# Designing a minibinder for a heavy-metal-associated domain

Our target was a bacterial heavy-metal-associated domain-containing protein, or possibly one domain of it.

Target sequence: MTTTTLNVPDISCGHCKSSIEGAVSELSGVDKVEVHIDAKTVELSFDDSALSMDTIVEAIEGQGYEVAAS

Starting binder: SMALMRKKREAQRQLMRLARQYREAAFRALPDRKREEIAESFFDLKVGFLAELKRKLAEQRSEGEVEALVRELAPKLERQAAEVVERIAAQ

Folding the sequences together gives this model.
Amino acid sequence: MTTTTLNVPDISCGHCKSSIEGAVSELSGVDKVEVHIDAKTVELSFDDSALSMDTIVEAIEGQGYEVAAS
Amino acid sequence: SMALMRKKREAQRQLMRLARQYREAAFRALPDRKREEIAESFFDLKVGFLAELKRKLAEQRSEGEVEALVRELAPKLERQAAEVVERIAAQ
Repeated sequence: MTTTTLNVPDISCGHCKSSIEGAVSELSGVDKVEVHIDAKTVELSFDDSALSMDTIVEAIEGQGYEVAAS
Repeated sequence: SMALMRKKREAQRQLMRLARQYREAAFRALPDRKREEIAESFFDLKVGFLAELKRKLAEQRSEGEVEALVRELAPKLERQAAEVVERIAAQ
């Protein structure tokens, strides 16, 4: 299990949280996804042998949110 | 091709970054009491624009066509963002 936090500055409301959490939670290998609206972050736990970070980022970007580089 | 698919992803990122920039400009231009309405209106704008963008990107067969699409859609996004700001400001 890999635990990490992504910065997603485009998060601004509850719709953003629902959109991101819905898309990421559908991926096989995700254990936890939680959006923190005030912090503009996505907290993740996932199996990095089964699921790549690139796939998670693509799911978030597919909802229209840019994931900031570190 | 891999290069074409990468170009399409870059185009989407570019236009979504632009939409965020317009939302942030709206936050600066309008009263603080409107912040929730601005956030909701730009969310709705982004959802609709993204659906159109994805559909049109799927039709592009070259990097040049993708570049031309960005040049077409960026002014459209600007106009739509301005309309949101005008509508909120009129309230």

Every structure and binding outcome here came from computation rather than experiment.

## Design 1

We began with asparagine in place of the binder's Met16, in helix 1. The starting binder had no reliable pose, so its contacts were unknown. The swap loosened predicted binding, and no pose emerged to explain why.

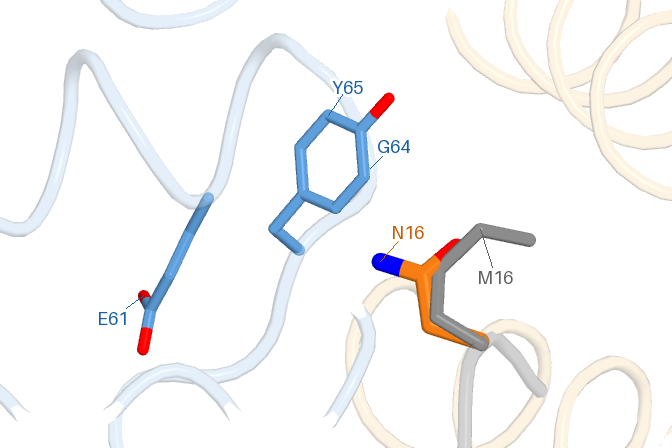
Asparagine (orange) in place of Met16 (gray), with target Glu61, Gly64 and Tyr65 (blue). Each close-up shows one of several predicted models, with close polar atoms joined by dashes; some don't hold up in repeat predictions, and the text doesn't count them.

## Design 2

Next came tyrosine in place of Phe43, in helix 2, again without known contacts. This was probably a neutral change for binding. The added hydroxyl left the pose unresolved.

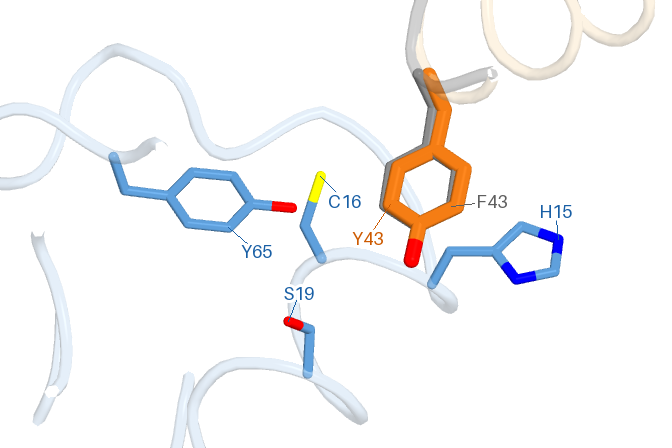
Tyrosine in place of Phe43, with target His15, Cys16, Ser19 and Tyr65.

## Design 3

With arginine in place of Ala68, a helix 3 residue with no established partners, the modelled binder appeared to hold just as tightly. Its placement stayed uncertain.

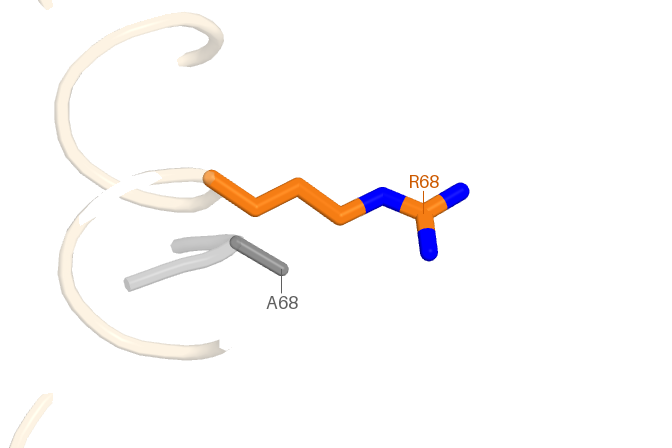
Arginine in place of Ala68, with no target residue close enough to draw.

## Design 4

What about isoleucine in place of Lys46, in helix 2, its contacts likewise unknown? Predicted affinity worsened. Losing the charge may have mattered, but neither binder docked convincingly. The starting sequence remained the running best.

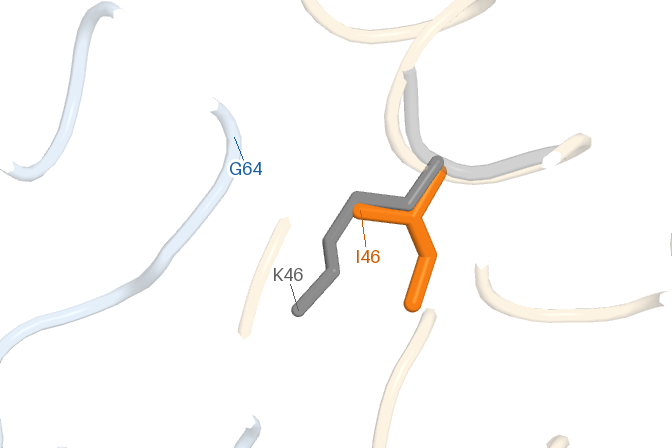
Isoleucine in place of Lys46, with target Gly64 and the old binder overlaid on the new pose.

## Design 5

Two swaps came together in helix 1: arginine in place of Met5 and lysine in place of Arg23. Neither old residue had known partners. This variant was predicted to engage the target far more strongly, and it became the running best.

Now we had a credible pose. Lys23 formed a salt bridge with target Asp10 and hydrogen bonds to that residue's backbone and to target Ser12. Arg5 made no consistent contact. That suggested lysine suited this loop, though the pair alone couldn't settle the credit.

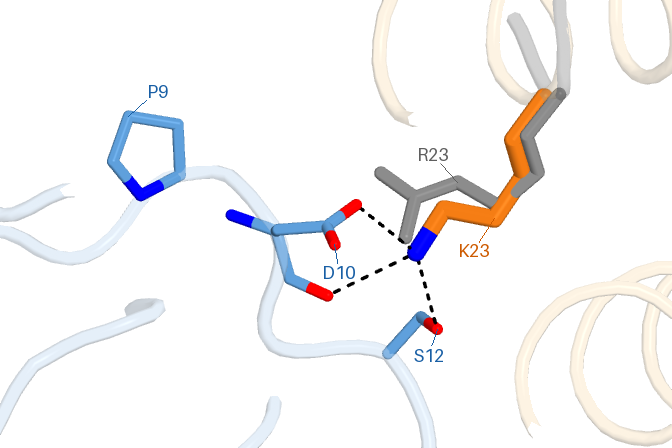
Lysine in place of Arg23, with target Pro9, Asp10 and Ser12.

## Design 6

Helix 2 received isoleucine in place of Phe43 and leucine in place of Lys54. Phe43 had rested against target His15 and Cys16, while Lys54 had touched target Gly62 and hydrogen-bonded to its backbone.

Together, the swaps greatly loosened predicted binding, and the pose became unreliable. Losing the ring, the hydrogen bond or both could have been responsible.

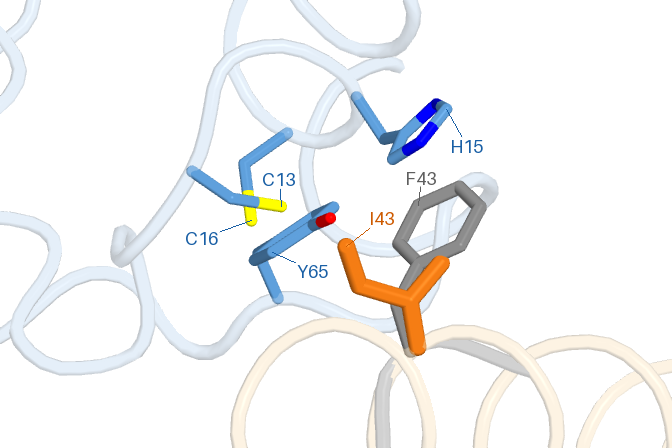
Isoleucine in place of Phe43, overlaid on the earlier pose, with target Cys13, His15, Cys16 and Tyr65.

## Design 7

Then came glutamine in place of Lys46. The lysine had paired with target Asp10, hydrogen-bonded to the backbone of target Gly64, and lain against Gly64 and Tyr65.

The prediction was a far worse binder, with no dependable pose. Neutral glutamine cannot form a salt bridge, and lost charge would fit the earlier isoleucine result too.

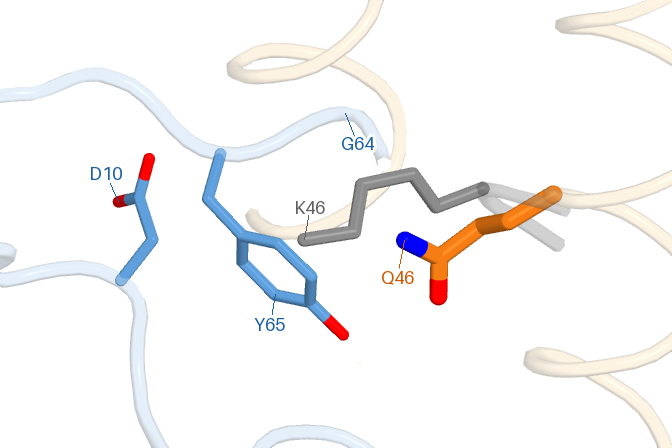
Glutamine in place of Lys46, with target Asp10, Gly64 and Tyr65.

## Design 8

Methionine went back in place of Arg5, which had no stable partner. The modelled binder appeared to bind about as tightly, and methionine found no lasting contact either.

Notice that this isolated Lys23: it alone accounted for the earlier gain. The running best kept Arg5.

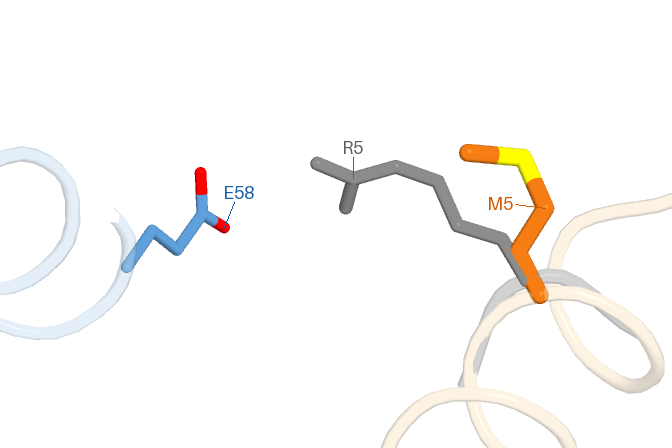
Methionine in place of Arg5, with target Glu58.

## Design 9

Here we had asparagine in place of Leu50, in helix 2, where leucine had leaned on target Gln63. Predicted affinity improved, giving a new running best.

Asn50 hydrogen-bonded to the backbone of target Gly62, suggesting that a polar amide suited this helix end. Meanwhile, binder Lys54 stopped packing against Gly62, and binder Arg35 no longer sat near the like-charged target Lys40. That separation had also occurred in design 8, without benefit.

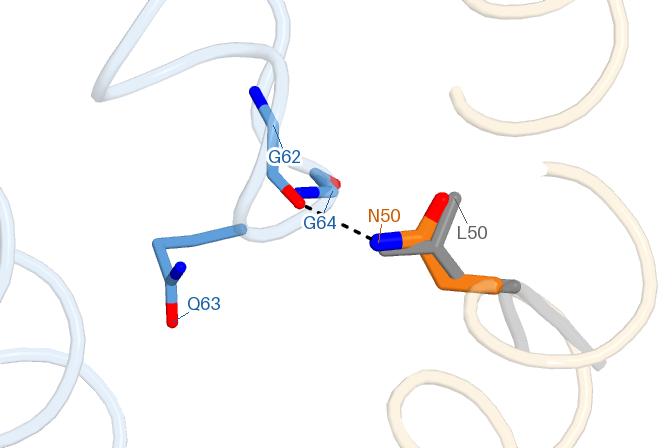
Asparagine in place of Leu50, with target Gly62, Gln63 and Gly64.

## Design 10

Staying in helix 2, we had leucine in place of Glu40 and arginine in place of Phe43. Glu40 had grazed target His15, while Phe43 had covered target Cys13, His15 and Cys16.

The variant engaged the target far less strongly in the prediction and had no clear pose. A charged side chain probably fitted the ring's site poorly, although either swap could have contributed.

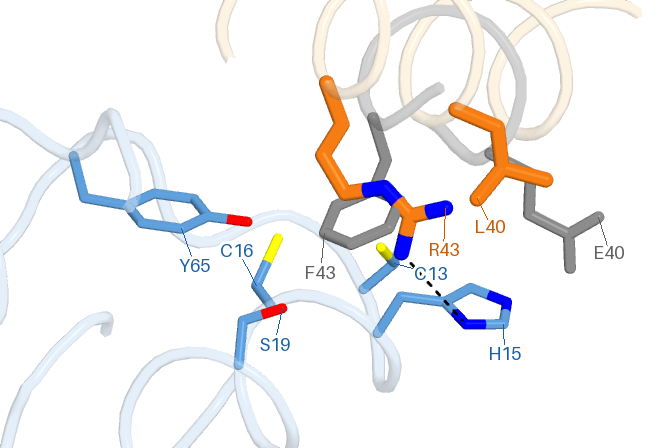
Arginine in place of Phe43 and leucine in place of Glu40, with target Cys13, His15, Cys16, Ser19 and Tyr65.

## Design 11

This design put proline in place of Arg20, in helix 1, and serine in place of Glu40. Arg20 had lain against target Pro9 and Asp10, and Glu40 had brushed target His15.

The pair sharply loosened predicted binding and left the docking uncertain. Proline lacks the backbone hydrogen a helix needs, making it the likelier culprit, but it wasn't tested alone.

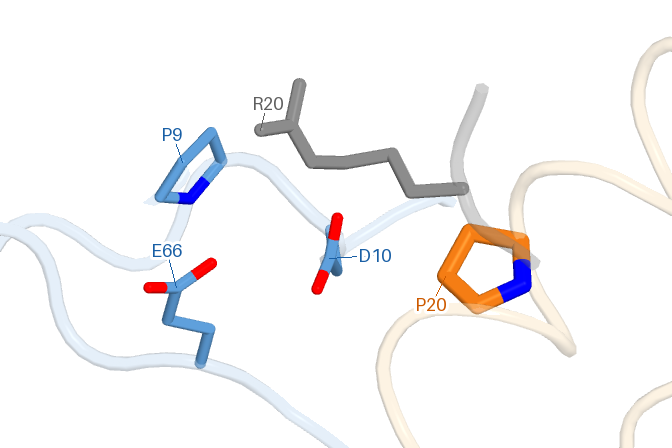
Proline in place of Arg20, with target Pro9, Asp10 and Glu66.

## Design 12

Next was leucine in place of Ala19, a helix 1 residue without persistent target contacts. The prediction was a better binder, and it became the running best.

Leucine made no persistent contact either, so the interface didn't explain the gain. Perhaps it steadied the binder's own helices.

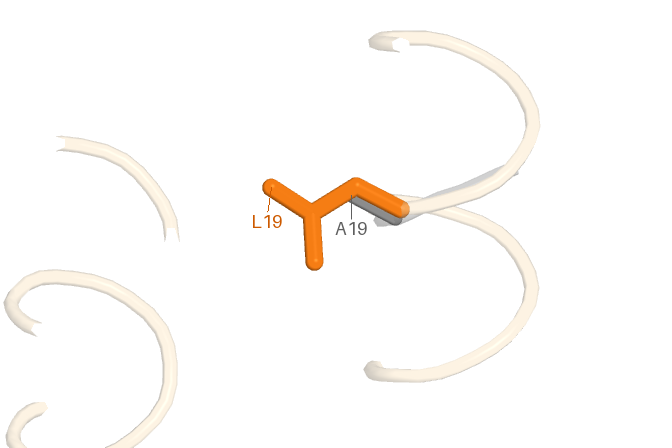
Leucine in place of Ala19, with no target residue close enough to draw.

## Design 13

What about alanine in place of Arg20, which had rested on target Pro9 and Asp10? The modelled binder appeared to hold about as tightly, and the running best stayed unchanged.

Alanine still touched Asp10, so arginine's charge and reach seemed dispensable. That fitted the idea that proline had disturbed the helix.

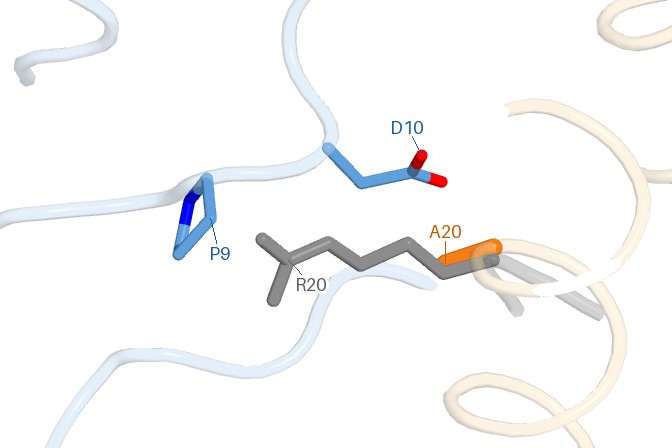
Alanine in place of Arg20, with target Pro9 and Asp10.

## Design 14

Then came tyrosine in place of Phe27, in helix 1, and glutamine in place of Glu36, in helix 2. Neither original had a regular target partner.

Predicted affinity was maintained, and neither swap was kept. Tyr27 only skimmed target Ser12 and Gln36 found no partner, apparently adding little.

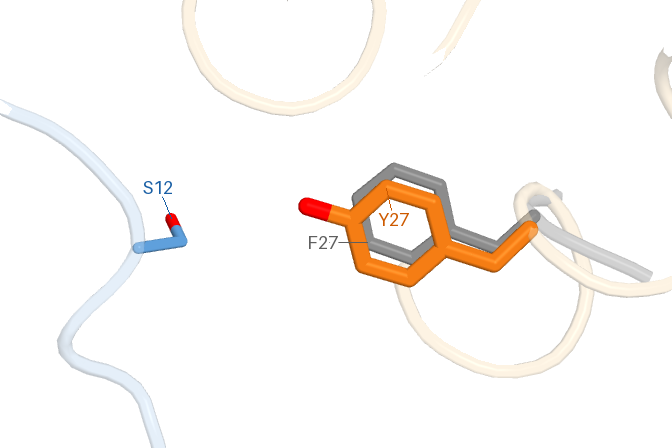
Tyrosine in place of Phe27, with target Ser12.

## Design 15

Arginine in place of Phe43 now came alone. The ring had nestled against target His15, Cys16 and Ser19. This variant was predicted to engage the target far less strongly than the running best did.

No trustworthy pose remained, so this swap sufficed without any change at binder position 40. The patch likely preferred an uncharged aromatic face, consistent with the earlier neutral result for tyrosine.

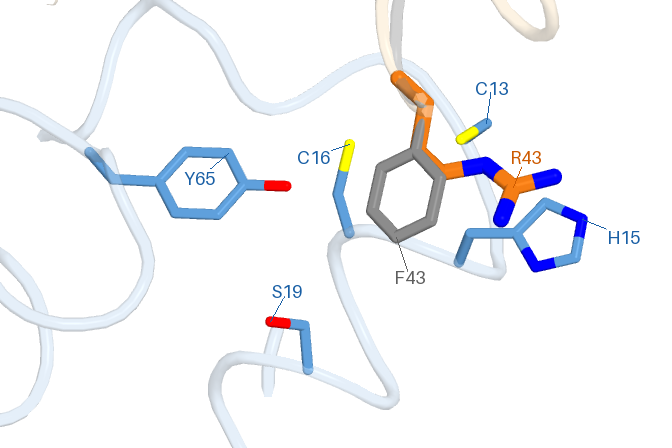
Arginine in place of Phe43, overlaid on the earlier pose, with target Cys13, His15, Cys16, Ser19 and Tyr65.

## Design 16

Tyrosine in place of Phe27, which still lacked a steady partner, also came alone. Built into the running best, it preserved predicted binding and wasn't carried forward. Its glancing contact with target Ser12 again seemed too slight to matter.

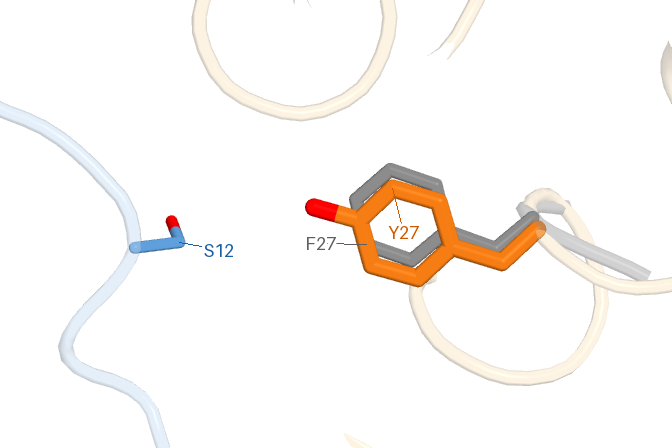
Tyrosine in place of Phe27, with target Ser12.

## Design 17

Asparagine went in place of both Lys23 and Glu40. Lys23 had held target Asp10 and Ser12 through its salt bridge and hydrogen bonds, while Glu40 had just reached target His15.

The prediction was a much worse binder. Asn23 merely brushed Ser12, and Asn40 still grazed His15. The lost lysine bonds were the likeliest cause, as asparagine is shorter and uncharged, though the swaps weren't separated.

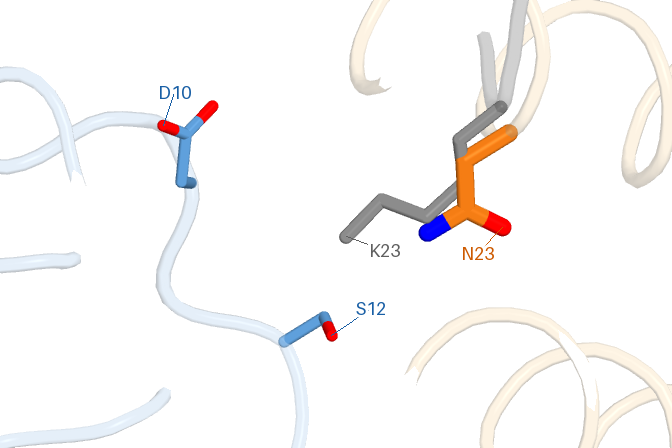
Asparagine in place of Lys23, with target Asp10 and Ser12.

## What the predictions favored

The best overall was design 12, carrying Arg5, Leu19, Lys23 and Asn50. It had a confident modelled interface and far better predicted binding than the start.

Final sequence: SMALRRKKREAQRQLMRLLRQYKEAAFRALPDRKREEIAESFFDLKVGFNAELKRKLAEQRSEGEVEALVRELAPKLERQAAEVVERIAAQ

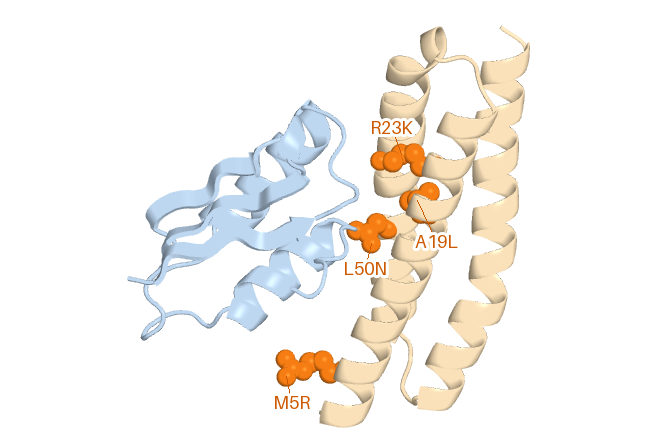
The final complex, with the target pale blue, the binder pale orange and side chains changed from the start as orange spheres.

So what did this target want? The predictions favored lysines at binder positions 23 and 46, both pairing with target Asp10, and an aromatic ring at 43 against target His15, Cys16 and Ser19. They also favored a hydrogen-bonding asparagine at 50, which joined Lys54 on the backbone of target Gly62, and leucine at 19, for unclear reasons.

Along helix 1, the final model placed binder Arg5, Arg9, Arg13 and Arg17 opposite the target's acidic Asp54, Glu58, Glu61 and Glu66, though none of those salt bridges was shown to be essential. Binder Gln12 hydrogen-bonded to the backbone of target Glu61, and binder Met16 rested on target Gly64.

The predictions argued against asparagine at 16, arginine at 43 and neutral replacements for Lys46, and, less certainly, against asparagine at 23 or proline within helix 1.